# Mutations in a minibinder against dTTP/UTP pyrophosphatase

The binder covered a surface of dTTP/UTP pyrophosphatase, from a Deltaproteobacteria bacterium, made up of an exposed strand edge, neighbouring loops and a largely nonpolar helical patch bordered by charged residues.

Target sequence: MRRVQLVLASASPRRRELLGWLGIDFVVVSADVDERPRPGESAAQLVRRLAAAKASAGAARRRAAWVLGADTVVEIDGDILGKPVDRADAAAMLGRLGGREHRVVTGFVLLDPGGAVQADESVISRVRFRPLRPAVIATYVESGEPLDKAGGYAIQGRGAALVASIEGSFTNVIGLPLPEVARALAEAGLLAG

Starting binder sequence: VTYRVDIPYDEDDDPDDAAAKAKEYLAAFAIESFRRWIERVGGIVDYETVERRIYAWFERNFQ

Folding the sequences together gives this model.
């Protein structure tokens, strides 16, 4: 089975751009799933479950295709930080992250054309913010950039200025751990070796 | 294999200057991380094409 379609089951423009860096053909299908954490669910458990749910939803829309689903959260103190509900929430999240290390956890699932799991992984990057004065937080929140981002920041934008260090995959922090995803695609025969 | 970048900062830096410095470090980090991956897997991805795409992406997104 050569030249079977690859579907990216994600509405994220960032994931579309990242996957495109590999120079492969794929189509994008949006996948609306309930993203609420379950009681007691770890960040890794959550993102792997949501990645699988998105991949399954994409497979239902595009039969006989390879389907890649992914999900990303920010975690600190065992708590999962989603998208801020408003500016005050964004400021509270940034205040919590300032001067500290947090984890960016992405899960991805690759389904083969028959719907069987080819890859199911989670990837962790550790990000440390510099100390953040309230004025720095306020200015960043007023830019509007935090409001649609897990953890209230975008490393690829003005949020770059908040970062003191990263350990692990940079593309994972953006939303798709490209080295790990590329390996899974290569093992599936979707990348030339 | 663990990759790490430390981004120097000055508390008094103008926010645009701080962002510009961070962009340079993050772009170099992303490229080096991808280069190491390419070397391990034997050229699955064209390194020079990926490098150009990463720099172009940072230029578009950090403005």
């Amino acid at each position: 089975m050569r030249r079977v379609q690859l579907v990216l089951a994600s509405a994220s423009p960032r994931r579309r751009e990242l996957l495109g860096w590999l120079g492969i053909d794929f189509v994008v299908v949006s996948a609306d799933v309930d993203e609420r954490p379950r009681p007691g669910e770890s960040a890794a458990q959550l993102v792997r479950r949501l990645a699988a749910a998105k991949a399954s939803a994409g497979a239902a829309r595009r039969r006989a295709a390879w389907v890649l689903g992914a999900d990303t959260v920010v975690e600190i103190d065992g708590d999962i930080l989603g998208k801020p509900v408003d500016r005050a929430d964004a400021a509270a999240m940034l205040g919590r992250l300032g001067g500290r290390e947090h984890r960016v956890v992405t899960g991805f699932v690759l389904l083969d054309p028959g719907g069987a799991v080819q890859a199911d992984e989670s990837v962790i990057s550790r990000v440390r913010f510099r100390p953040l004065r309230p004025a720095v937080i306020a200015t960043y929140v007023e830019s509007g950039e935090p409001l649609d981002k897990a953890g209230g920041y975008a490393i690829q934008g003005r949020g770059a200025a908040l970062v003191a260090s990263i350990e692990g995959s940079f593309t994972n922090v953006i939303g798709l751990p490209l080295p790990e995803v590329a390996r899974a695609l290569a093992e599936a025969g979707l990348l030339a070796g | 294999v663990t990759y790490r970048v430390d981004i120097p900062y000055d508390e008094d830096d103008d926010p645009d200057d701080a962002a510009a410095k961070a962009k340079e470090y993050l772009a170099a980090f992303a490229i080096e991380s991808f280069r190491r991956w390419i070397e391990r897997v034997g050229g699955i991805v064209d390194y020079e094409t990926v490098e150009r795409r990463i720099y172009a992406w940072f230029e578009r997104n950090f403005q």

The 63-residue starting design paired its strand with the target backbone from A164 to G168. Its first helix lay across target A160, F170 and P179, and its second met target E17 and W21. At each step, a script chose mutations to apply to the baseline, the best design so far. All structures and outcomes described here were computed, and none was measured experimentally.

## Step 1: Y3L, F34M, W37F and N61H

Together, Y3L, F34M, W37F and N61H gave a predicted gain and became the baseline. In the first helix, M34 kept contact with target L178 and added P179. F37 gave up the tryptophan's hydrogen bond to the target P179 backbone but still lay against P179 and A182. In the second helix, H61 gained a hydrogen bond to target E17, while loop residue L3 kept the backbone bond to target G168. The added contacts probably outweighed the lost bond, although no mutation was tested alone.

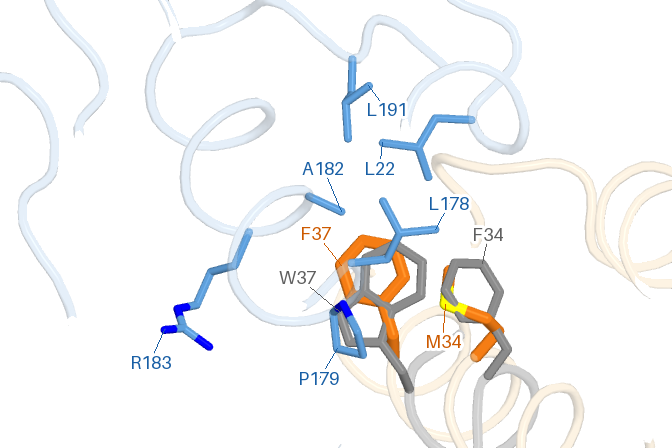
W37F and F34M near target L178, P179 and A182, with old side chains in gray, new ones in orange and target residues in blue. Only one of the repeated predictions is pictured each time, with dashes for its possible hydrogen bonds; the text counts only contacts that most of the models share.

## Step 2: I7T, Y9K, R40K and R53Y

The variant with I7T, Y9K, R40K and R53Y scored far below the baseline and was dropped. On the strand, T7 traded nonpolar contact with target V163 for hydrogen bonds, and nearby K9 lost the tyrosine's packing against target R130 and P131. Y53 still touched target W21 but lacked the arginine's bonds to the G20 and W21 backbone, and binder H61 lost its bond to target E17. These losses apparently outweighed any relief from removing R40, whose positive charge had sat near target R183.

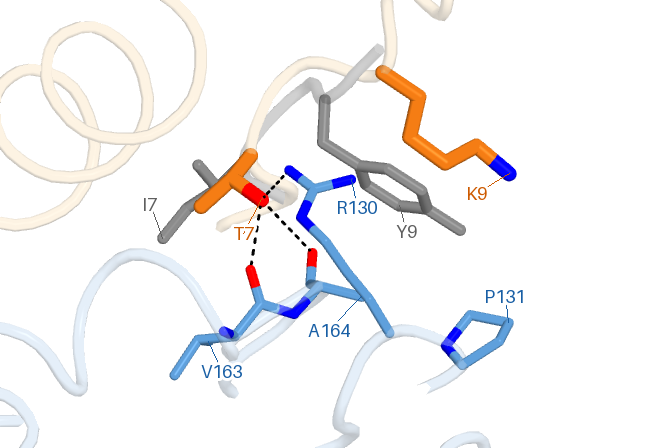
I7T and Y9K beside target R130, P131, V163 and A164.

## Step 3: V45L

V45L ranked about level with the baseline and was not kept. The longer loop side chain rested on target L191 instead of L22, plausibly an even exchange of nonpolar partners. Binder R53 also lost its bond to target G20.

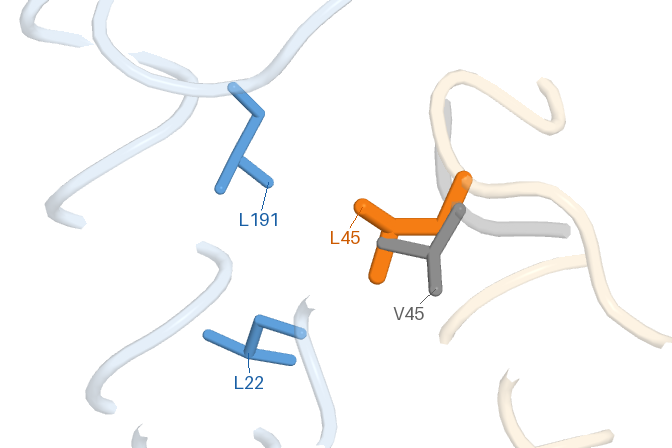
V45L with target L22 and L191.

## Step 4: R4Q, Y9H, F37H and I44M

With R4Q, Y9H, F37H and I44M, the design was predicted to bind worse, so the baseline stood. Neutral Q4 still touched target E167, but the strand lost its salt bridge there and its hydrogen bond to target S165. In a loop, M44 only grazed target L191, against which isoleucine had packed. H9 formed a hydrogen bond to target R130 and H37 to the target P179 backbone, but these apparently did not compensate.

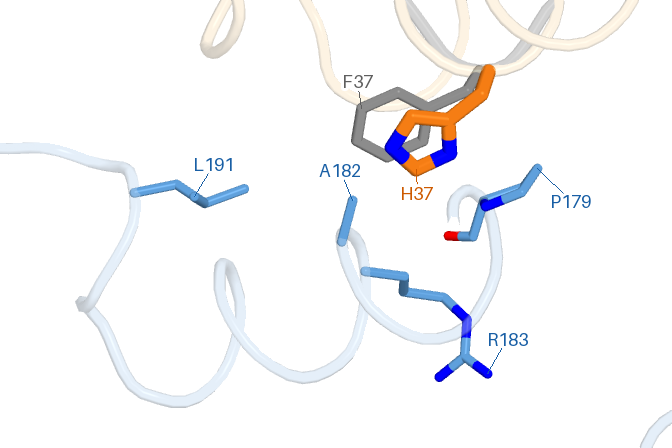
F37H among target P179, A182, R183 and L191.

## Step 5: S33T

S33T left the ranking essentially unchanged and was not adopted. This first-helix serine had no consistent partner, and threonine's extra methyl group brought only a glancing contact with target P179. Binder L26 lost contact with target A160, and binder R53 its bond to target G20, at no evident cost.

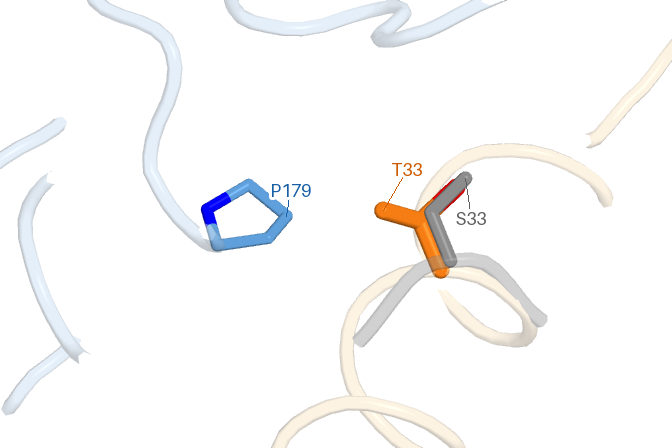
S33T beside target P179.

## Step 6: A19V

A19V ranked higher and was carried forward. Early in the first helix, alanine had only brushed target A161, whereas valine packed against target R158. The branched side chain probably reached the nonpolar stem of that arginine. The gain came even though binder R53 lost its bond to target G20.

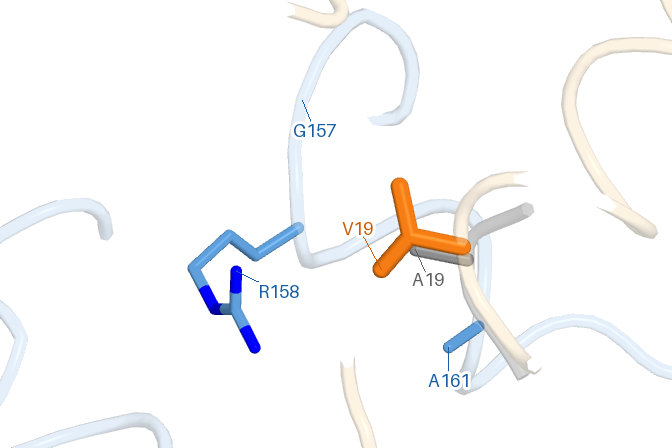
A19V near target G157, R158 and A161.

## Step 7: A18S, L26F, A27Q and F29L

The first-helix mutations A18S, L26F, A27Q and F29L scored above the baseline and replaced it. L26 had touched target I155 and F170, and the larger F26 also reached A160, V163 and I166. L29 retained the contacts with target I166 and F170, S18 settled against target A161, and Q27 stayed off the interface. On the strand, R4 gained packing with target E167 while V5 lost it with target I166. Better filling of the nonpolar patch by F26 was a plausible cause, but its effect was not isolated.

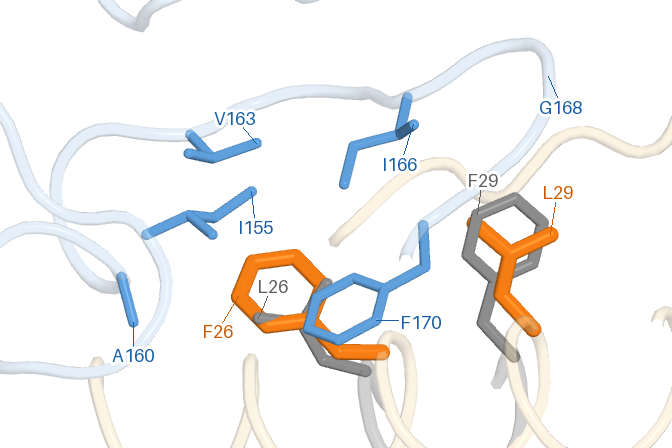
L26F and F29L with target I155, A160, V163, I166 and F170.

## Step 8: L3H, R53I, W57F and H61K

A large predicted loss followed L3H, R53I, W57F and H61K, and the set was discarded. In the second helix, F57 preserved much of the tryptophan's packing but had no ring NH to donate to target E17. K61 also lost the bond to that glutamate, and I53 could not bond to the target W21 backbone. The binder shifted, with H3 losing its backbone bond to target G168 and R4 its salt bridge to target E167. New contacts, including a salt bridge from binder D16 to target R158, did not appear to replace these polar anchors.

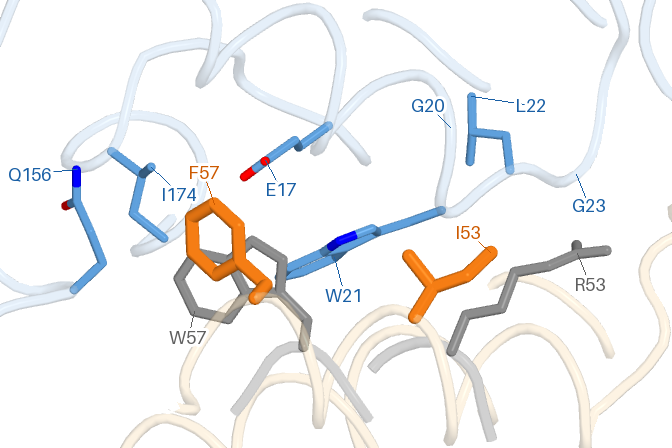
W57F and R53I near target E17, G20, W21, Q156 and I174.

## Step 9: D6Y, F37N, R53F and F62M

The combination of D6Y, F37N, R53F and F62M ranked far lower and was set aside. F37 had spanned target P179, A182, R183 and L191, but the small, polar N37 held only P179. F53 lost the hydrogen bond to the target W21 backbone, and binder I7 came away from target V163. These changes seemed likelier causes than Y6, which gained contact with target S165 from the strand, or M62, which stayed on target Q156.

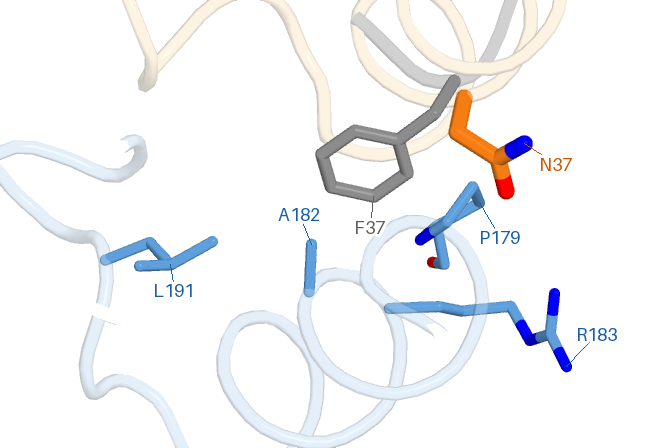
F37N among target P179, A182, R183 and L191.

## Step 10: L3G, V5T, P15H and F26V

L3G, V5T, P15H and F26V produced a design predicted to bind far worse, leaving the baseline in place. The short V26 kept target I155 and F170 but no longer reached A160, V163 or I166. Flexible G3 lost the backbone bond to target G168, and binder T2 and R4 lost packing with target E167. T5 preserved its strand pairing, and H15 lay at the fringe of the interface. An underfilled patch and a loosened strand end may both have contributed.

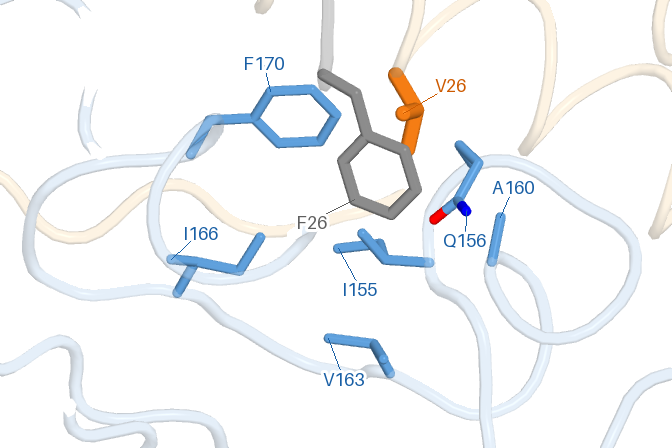
F26V with target I155, A160, V163, I166 and F170.

## Step 11: S33T

Applied to the current baseline, S33T scored about the same and was not retained. Serine and threonine both merely skimmed target P179, suggesting that the added methyl group found little to engage.

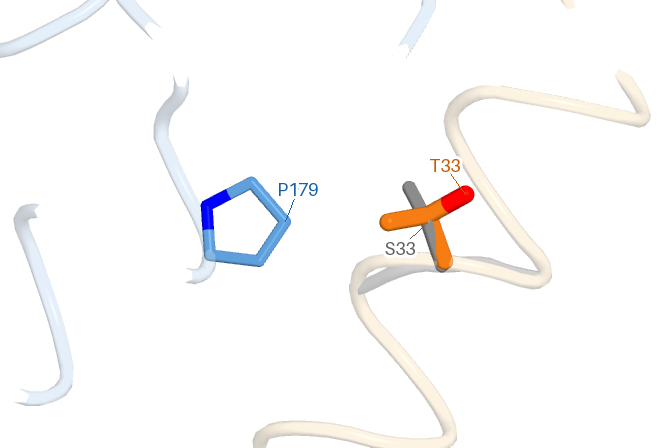
S33T next to target P179.

## Step 12: E11G

E11G brought no appreciable predicted change, and the baseline was kept. Neither residue at this loop position made lasting contact with the target. Nearby binder Y9 gained hydrogen bonds to the backbone of target A160 and V163, plus packing with V163, so the contacts did not explain the flat result.

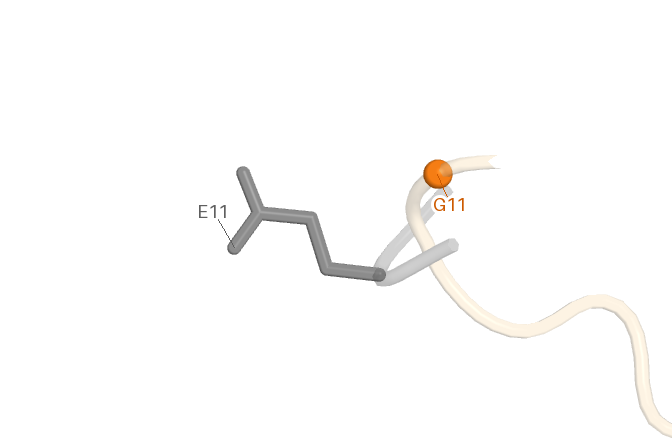
E11G, with no target residue close enough to be drawn.

## Step 13: Y55K

The Y55K variant ranked alongside the baseline and did not replace it. Both side chains at this second-helix position stayed clear of the target, which probably explained why a charge could stand in for an aromatic ring.

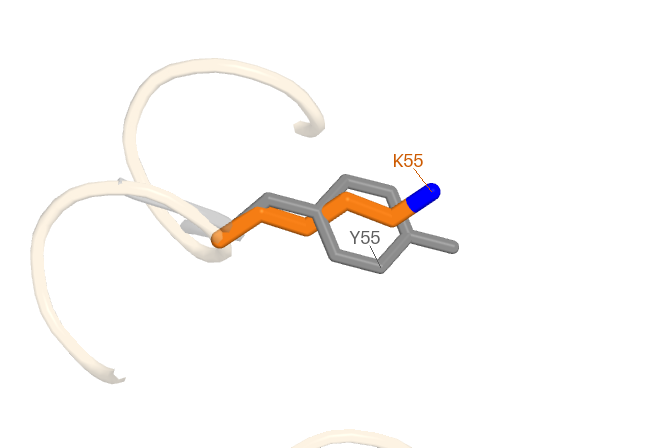
Y55K, with no target residue near enough to show.

## Step 14: V5Y, I7S, F26V and F62L

Introducing V5Y, I7S, F26V and F62L caused a large predicted loss, and none was kept. The variant could not be placed reliably on the target, so its contacts were unknown. In the baseline, binder I7 and F26 both touched target V163, and shrinking them together may have stripped that patch of nonpolar cover. Bulky Y5 might also have disturbed the strand pairing at target I166, and L62 the contact with target Q156.

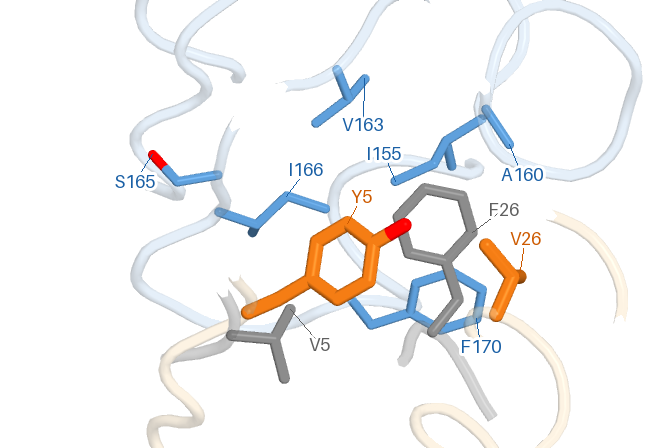
F26V and V5Y with target I155, V163, S165, I166 and F170.

## Step 15: L3M, R4K, A22N and F26E

The design carrying L3M, R4K, A22N and F26E scored far below the baseline and was rejected. No dependable binding arrangement emerged, leaving only the earlier contacts as a guide. E26 would put a charge against nonpolar target I155, V163, I166 and F170, and N22 a larger, polar group where alanine had met target A160. Both seemed more disruptive than the conservative L3M and R4K, although the effects could not be separated.

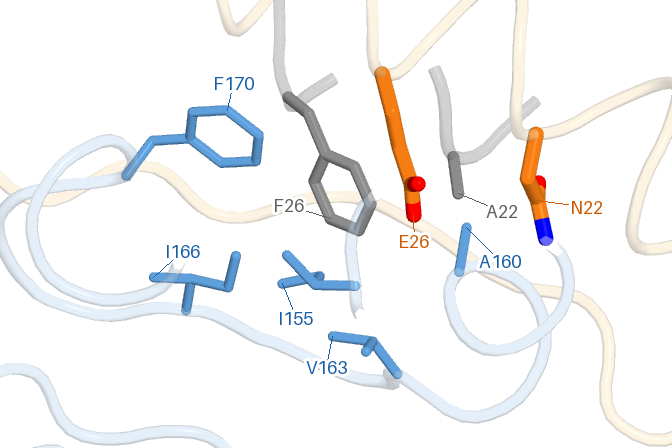
F26E and A22N laid onto the earlier design's pose, near target I155, A160, V163, I166 and F170.

## The final design and what the target favored

The best design was the baseline set in step 7, carrying Y3L, A18S, A19V, L26F, A27Q, F29L, F34M, W37F and N61H. It ranked far higher than the start, and its interface was predicted with confidence.

Final binder sequence: VTLRVDIPYDEDDDPDDSVAKAKEYFQALAIESMRRFIERVGGIVDYETVERRIYAWFERHFQ

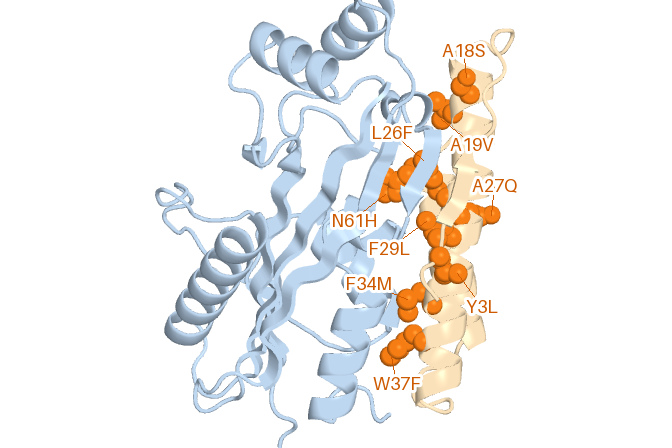
The final complex, with the target in pale blue, the binder in pale orange and side chains that differ from the start as orange spheres.

The predictions favored a nonpolar first-helix face, with a large ring at binder position 26 covering target I155, V163, I166 and F170. Hydrophobic M34 and F37 covered the area around target P179, and small A22 fitted against target A160. Valine at binder position 19, reaching target R158, was the only gain traced to a single mutation.

Polar anchors flanked this face. On one side, binder residues 3, 5 and 7 paired with the target backbone, with I7 against target V163 and R4 forming a salt bridge to target E167. On the other, binder W57, R60 and H61 offered hydrogen-bond donors or positive charge to target E17, while binder R53 bonded to the target W21 backbone.

Single mutations at binder positions 11, 33, 45 and 55 made little difference. Judging from combined mutations, the predictions argued against small or charged residues at 26, smaller polar residues at 7 or 37, and removing the charge at 4 or the hydrogen-bond donors at 53 and 57.